# Tuning a minibinder against a bacterial MmcQ-like protein

The target, a bacterial MmcQ-like protein: MDFQQLRRYCLAKPGAIEDFPFGDDTHVIKVGGKMFALLTEKEQIPHISLKGEPEFSELLRAQYDAVKPGYHLNKRHWNTAEMDGSLPEEEVKGWIDLSYQLVVKGLKKAVRDELLM

The starting minibinder, 70 residues long: SVEKFYRKFPNFLAIAEDADADPDFIEEAFKNFMRKVSSELSPEEAREVAPVADEQVREFLKKVREKRAQ

Folding the sequences together gives this model.
Amino acid sequence: MDFQQLRRYCLAKPGAIEDFPFGDDTHVIKVGGKMFALLTEKEQIPHISLKGEPEFSELLRAQYDAVKPGYHLNKRHWNTAEMDGSLPEEEVKGWIDLSYQLVVKGLKKAVRDELLM
Amino acid sequence: SVEKFYRKFPNFLAIAEDADADPDFIEEAFKNFMRKVSSELSPEEAREVAPVADEQVREFLKKVREKRAQ
Repeated sequence: MDFQQLRRYCLAKPGAIEDFPFGDDTHVIKVGGKMFALLTEKEQIPHISLKGEPEFSELLRAQYDAVKPGYHLNKRHWNTAEMDGSLPEEEVKGWIDLSYQLVVKGLKKAVRDELLM
Repeated sequence: SVEKFYRKFPNFLAIAEDADADPDFIEEAFKNFMRKVSSELSPEEAREVAPVADEQVREFLKKVREKRAQ
């Protein structure tokens, strides 16, 4: 997946919005005011940071060289995937889905209910 | 106007806290944030908000660094 494909996949999630709190080159994707994806591009290689359960995040880092502890982020809960062509695209989509679901699960009920409107 | 700053700056801090971002990253990102905001403010408006922003970021970074020093 290239940068725009990743970005579009993230933004297709219900209630997803894009923000640039850290600068124009850092795409923060939020749901209910909480970040579930952070996208950057370095030398035309996309990087996507995703939230995950700590044990699952550790398993991914052990399985894939292109998955590292979250760059500049909490390394227990965030991984950064380098989209260098070595990662299965359907698995990356699954990781985005899991990050979104984890963040939505942590939202207040009123905020979650608003997402269905 | 200063209203835009007071709307956006809490969001900057909230996202940095939510991600538990590294202090050095927060410092660099704050410089970029203030550069952009200053370009949208008069000199008088910039003088009004800069001390508020500097104090709040300093307090936020102090808490982040204390937590990591445990």

The site combines strands and loops. On the target, one loop presents the nonpolar P21 and F22, with acidic D24 nearby. The strands contribute D19, V28, K30 and M35, and another loop, H72 to K75, offers its backbone for hydrogen bonding. The binder meets this surface with helix 1, helix 2 and the loop joining them.

Every structure and binding effect here is inferred by computation, not observed in an experiment. Each step makes one or more replacements in the incumbent, the best binder so far.

## Around target F22 and the H72 loop

Step 1. Does A to D at position 16 help, hurt or make no difference?

Result: It hurts predicted binding badly. Binder A16, in helix 1, rests against target F22, and with aspartate there the complex cannot be modelled reliably. A charge pressed against a nonpolar ring probably loses water without gaining a partner. The starting design remains the incumbent.

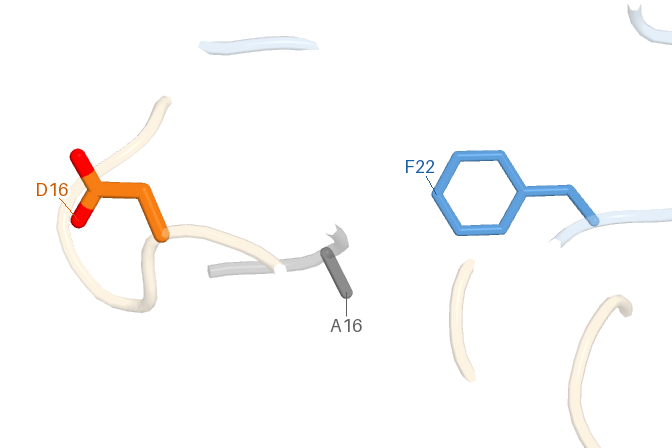
A to D at position 16 beside target F22, overlaid on the incumbent's pose, with the old side chain gray, the new one orange and the target blue. These views use one predicted model apiece and draw its polar contacts as dashes; the text goes by what most predictions agree on, which may be fewer bonds.

Step 2. How do D to Y at position 18, A to I at 19, D to H at 22 and A to K at 29 look together?

Result: Very poor; modelled binding deteriorates sharply. In the incumbent, D18, A19 and D22 hydrogen-bond to the backbones of target M35, N74 and H72, respectively, while A29 touches target F22. The variant has no dependable placement and is dropped. Added bulk may be responsible, but no single replacement can be blamed.

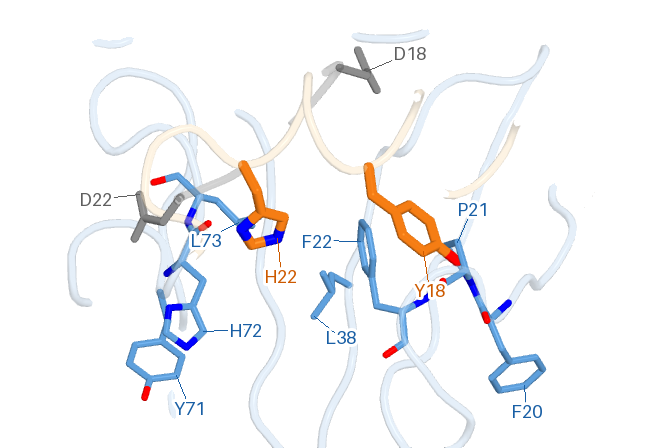
D to Y at position 18 and D to H at 22, overlaid on the incumbent's pose near target F22, L38, Y71 and H72.

Step 3. Does A to L at position 19 strengthen the binder's hold?

Result: No, predicted binding gets weaker. Binder A19 ends helix 1, its backbone hydrogen-bonded to that of target N74. Leucine leaves the binding geometry uncertain, perhaps because a larger side chain obstructs so close an approach. Alanine stays.

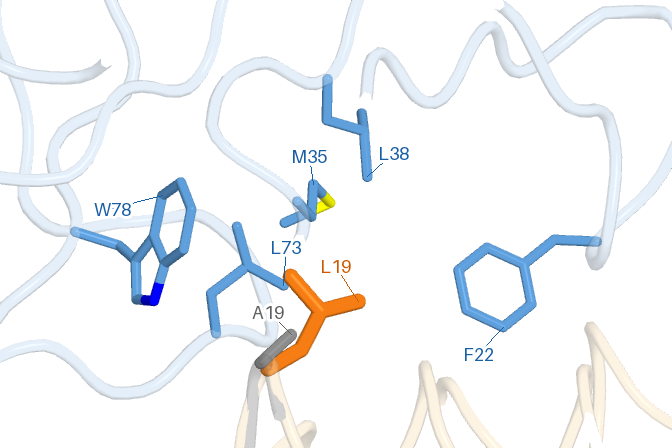
A to L at position 19, with target F22, M35, L38, L73 and W78.

Step 4. Could D to Q at position 22 boost affinity?

Result: No, it is expected to reduce it. In the binder's loop, D22 lies against target H72, pairs with its backbone and forms a salt bridge with target K75. Glutamine gives no trustworthy complex and is set aside. Losing the negative charge opposite that lysine is a plausible cause.

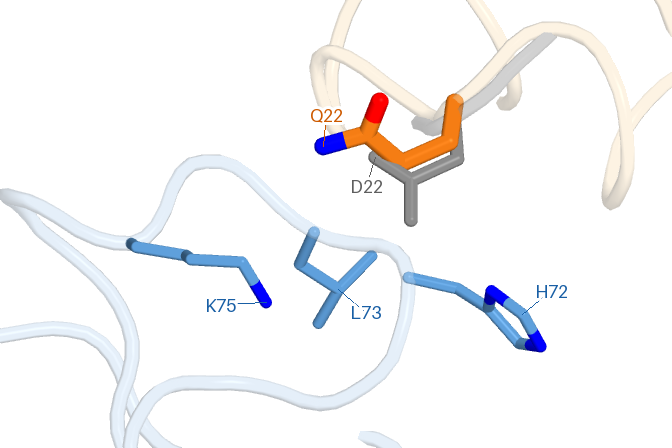
D to Q at position 22, with target H72, L73 and K75.

Step 5. Up, down or flat: where does binding go after A to E at position 29?

Result: Down, in the prediction. Binder A29 meets target F22 from helix 2, whereas the glutamate variant cannot be placed with confidence. As at position 16, an acid seems a poor neighbor for the ring. The incumbent stands.

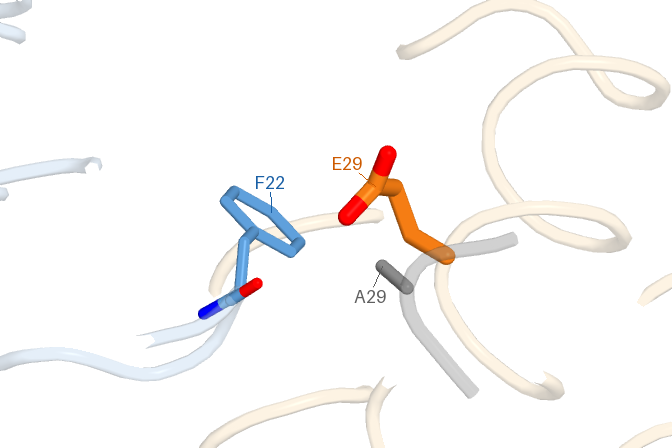
A to E at position 29, with target F22.

Step 6. Is F to L at position 12 helpful, harmful or neutral?

Result: Harmful to computed binding. Binder F12, in helix 1, leans on target F22, and no clear binding mode emerges with leucine. Both side chains are hydrophobic, so the ring's reach or flat face may be what matters. Phenylalanine is kept.

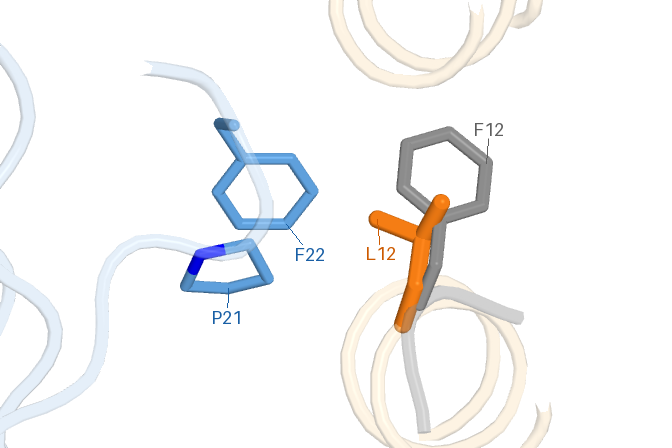
F to L at position 12, with target P21 and F22.

Step 7. What is the outlook for N to H at position 11, F to Y at 12, A to Q at 21 and N to Q at 32?

Result: Poor; predicted binding falls steeply. Binder N11 hydrogen-bonds to target D19 and K30, and F12 contacts target F22, while A21 and N32 only graze the surface. The variant's contacts cannot be assigned, and it is discarded. Positions 11 and 12 have more to lose, though this step cannot separate the effects.

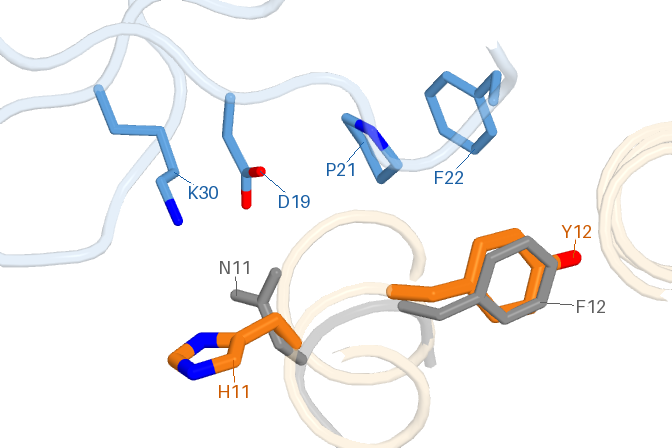
N to H at position 11 and F to Y at 12, with target D19, P21, F22 and K30.

Step 8. Does D to T at position 20 tighten the binder's grip?

Result: No, the modelled grip loosens. Binder D20, in the loop, sits against target N74 and hydrogen-bonds to it through both backbone and side chain. With threonine the arrangement becomes uncertain. A side chain that branches next to the backbone may suit this turn poorly, and the replacement is not kept.

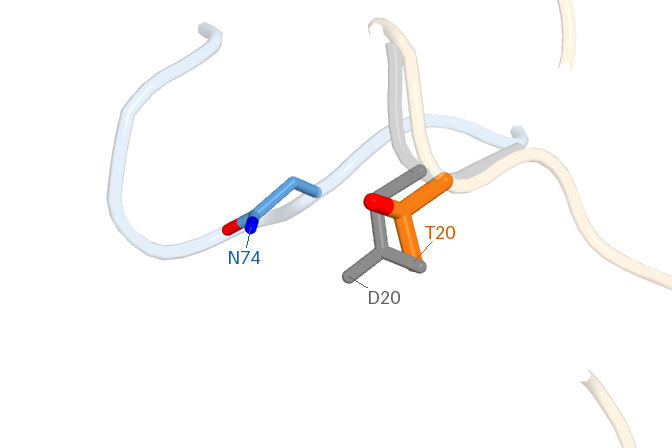
D to T at position 20, with target N74.

Step 9. Could A to G at position 16, D to I at 18, D to L at 20 and F to M at 25 raise affinity?

Result: No, they are predicted to lower it greatly. Binder A16 and F25 both touch target F22, with F25 also reaching target H72, while D18 and D20 hydrogen-bond to target M35 and N74. The variant yields no credible complex and is dropped. Thinner packing and lost side-chain hydrogen bonds could each contribute.

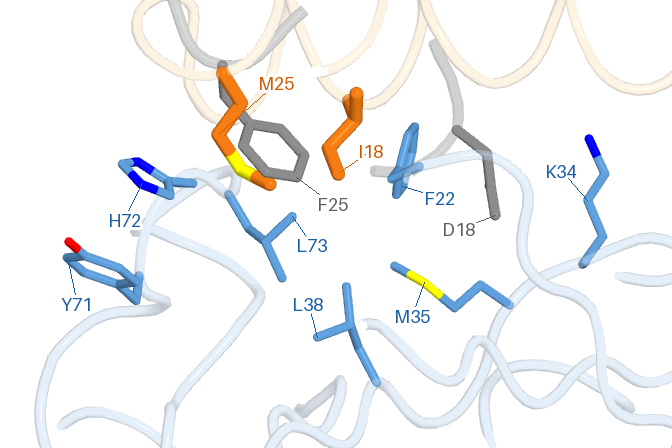
D to I at position 18 and F to M at 25, overlaid on the incumbent's pose near target F22, K34, M35 and H72.

Step 10. Is binding up, down or flat after A to S at position 29?

Result: Flat, as computed. Serine keeps alanine's contact with target F22, and binder K36 picks up some packing against target D24. Set beside step 5, this suggests that position 29 tolerates a small polar group better than a longer, charged one. The incumbent is unchanged.

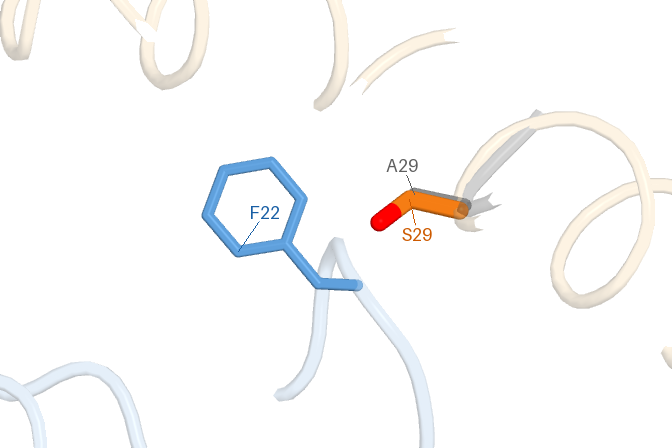
A to S at position 29, with target F22.

## Target K30, D24 and their neighbors

Step 11. Does I to T at position 15 help, hurt or leave things level?

Result: It helps predicted binding. Binder I15, in helix 1, nestles against target P21, F22, V28 and K30. Threonine gives up V28, keeps the others and adds a hydrogen bond to K30. Its methyl and hydroxyl groups seem well matched to a spot where nonpolar surface meets a charged amine. The T15 design becomes the incumbent.

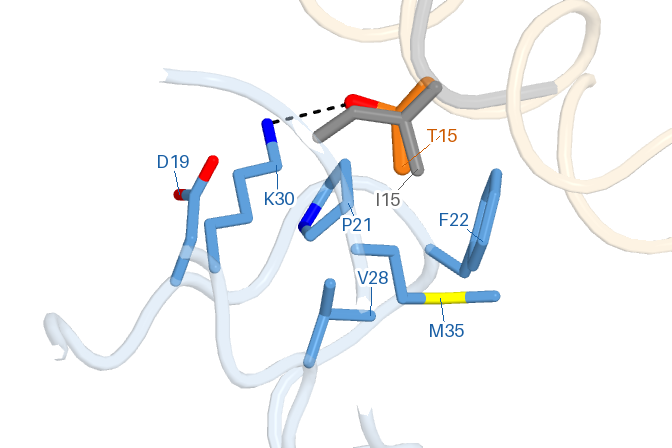
I to T at position 15, with target D19, P21, F22, V28, K30 and M35.

Step 12. After K to R at position 36, does the binder hold on more or less tightly?

Result: Apparently neither; modelled binding looks unchanged. Binder K36, in helix 2, forms a salt bridge with target D24. Arginine loses it and merely brushes target F20 through G23, which suggests that this bridge contributes little. Lysine stays.

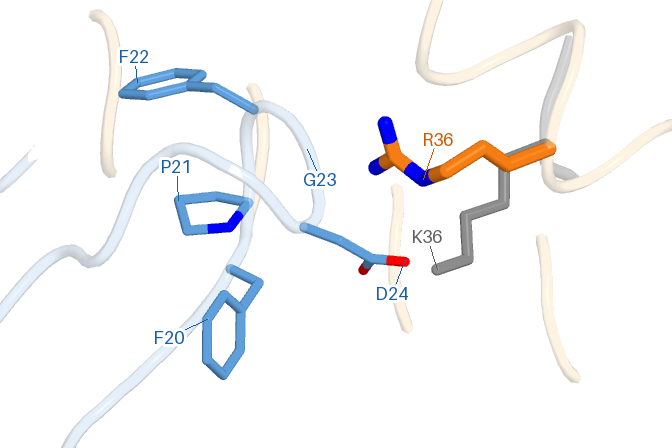
K to R at position 36, with target F20 through D24.

Step 13. How do N to R at position 11, A to L at 16, D to Y at 20 and N to F at 32 rate?

Result: They hurt computed binding severely. In the incumbent, N11 bonds to target D19 and K30 and D20 to target N74, while A16 presses on target F22 and N32 skims it. Every new side chain is larger, and the variant finds no convincing fit. Crowding is a reasonable guess, though its location is unknown. None is carried forward.

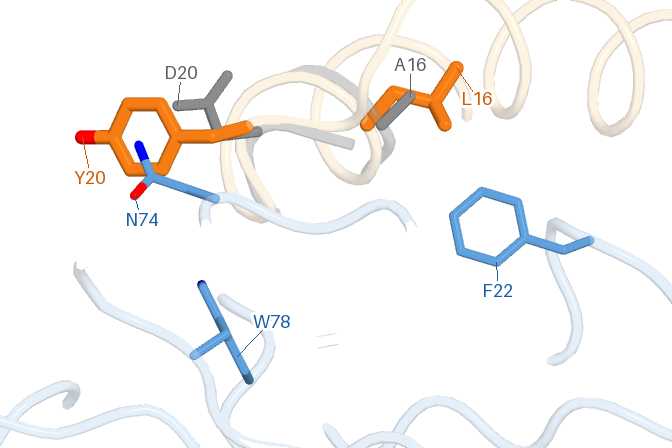
D to Y at position 20 and A to L at 16, with target F22, N74 and W78.

## The binder's loop and flanking helices

Step 14. How does D to G at position 20 look for binding?

Result: Promising; predicted binding improves. Glycine retains the backbone hydrogen bond with target N74 but sheds aspartate's side-chain contacts. Nearby, binder D22 gains a hydrogen bond to target H72 and loses its salt bridge with target K75.

These contacts alone do not explain the gain. Glycine can adopt backbone angles that are especially awkward for threonine, so a more relaxed turn would fit both this step and step 8. G20 joins T15 in the incumbent.

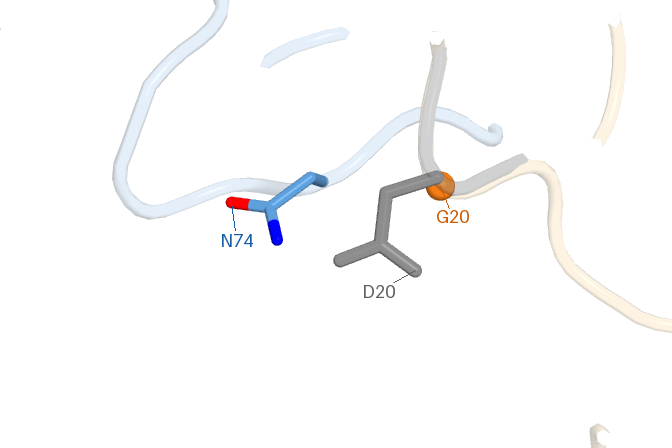
D to G at position 20, with target N74.

Step 15. Do K to E at position 4, A to G at 19, D to E at 22 and M to L at 34 strengthen the hold?

Result: No, it is predicted to weaken. Binder G19 keeps the backbone bond to target N74 but loses the contact that A19 makes with target M35 in the incumbent. Binder E22 keeps the packing and backbone bond at target H72, trading a further hydrogen bond there for a salt bridge with target K75.

Positions 4 and 34 have no lasting contact with the target before or after, although they could affect the binder's own helices. The cause is unresolved, and the incumbent stands.

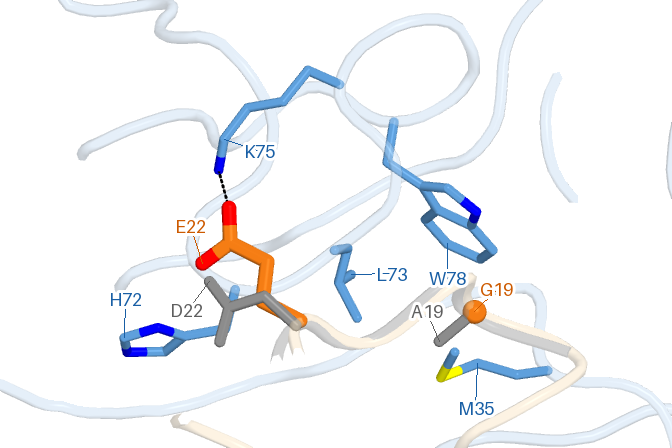
A to G at position 19 and D to E at 22, with target M35, H72, L73, K75 and W78.

Step 16. Could E to R at position 27 boost affinity?

Result: No, it is expected to stay level. Neither side chain at this helix 2 position engages the target consistently, which probably explains why reversing the charge matters so little. Glutamate remains.

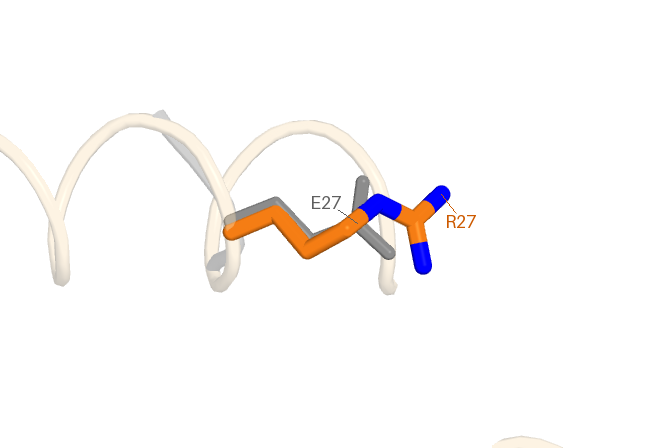
E to R at position 27, with no target residue close enough to draw.

Step 17. Up, down or flat: what follows F to Y at position 12, A to L at 19, D to L at 22 and F to Y at 33?

Result: Far down, by prediction. In the incumbent, F12, A19 and D22 lie against target F22, M35 and H72, respectively, and F33 just reaches target P21. The variant has no reliable bound structure and is discarded. L19 is already unfavorable alone in step 3, and L22 removes the acid as step 4 does, so both are suspects.

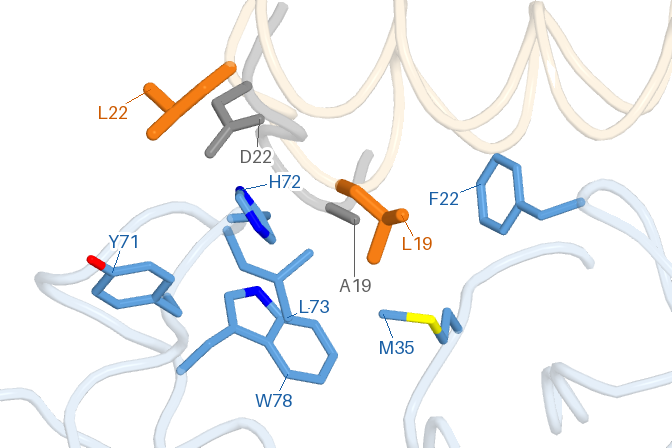
A to L at position 19 and D to L at 22, with target F22, M35, Y71, H72, L73 and W78.

Step 18. After A to G at position 19, D to E at 22, A to S at 29 and N to K at 32, does the binder hold on more or less tightly?

Result: More tightly, the prediction suggests. As in step 15, binder G19 keeps its backbone bond to target N74 while letting go of M35, and binder E22 stays on target H72 while reaching K75. Binder S29 still touches target F22. Where binder N32 only skims that ring, K32 forms a salt bridge with target D25.

That bridge is a tempting explanation, since G19 and E22 also appear in a losing combination and S29 alone is neutral in an earlier design. But K32 is never tested alone, so the credit belongs to the set, and all four replacements enter the incumbent.

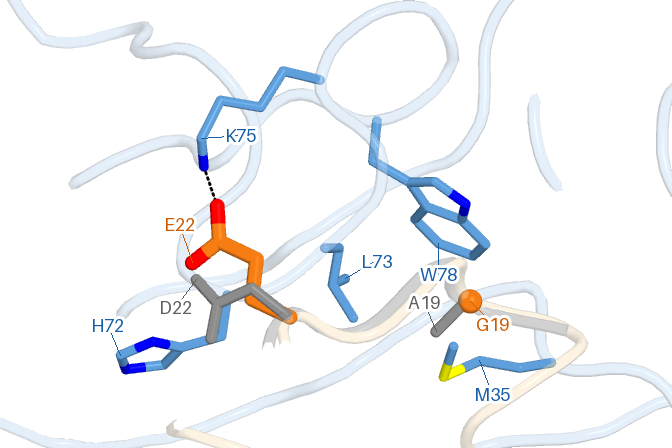
A to G at position 19 and D to E at 22, beside target M35, H72, L73, K75 and W78.

## The interface as a whole

The best design carries T15, G19, G20, E22, S29 and K32. It is predicted to bind far better than the start, and its interface is modelled with confidence.

Its sequence: SVEKFYRKFPNFLATAEDGGAEPDFIEESFKKFMRKVSSELSPEEAREVAPVADEQVREFLKKVREKRAQ

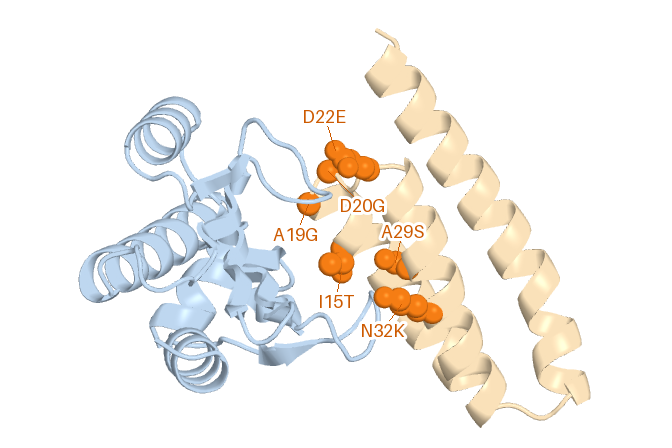
The final complex, with the target pale blue, the binder pale orange and side chains that differ from the start as orange spheres.

What does this target want? The predictions favor a close fit around target F22, with aromatic binder residues at 12 and 25 and small, uncharged ones at 16 and 29. Toward the strands, they favor threonine at 15, which both packs and hydrogen-bonds to target K30. Binder N11 and D18 supply further hydrogen bonds, though they, like F25, are only ever replaced in combinations.

Along target H72 to K75, the favored design pairs backbone with backbone, using a small residue at binder position 19, glycine at 20 and an acid at 22. On helix 2, lysines at 32 and 36 face target D25 and D24, although the bridge from 36 appears dispensable.

The predictions argue against acids at binder positions 16 and 29, leucine at 12 or 19, threonine at 20, loss of the charge at 22, and enlarging several closely fitted side chains at once.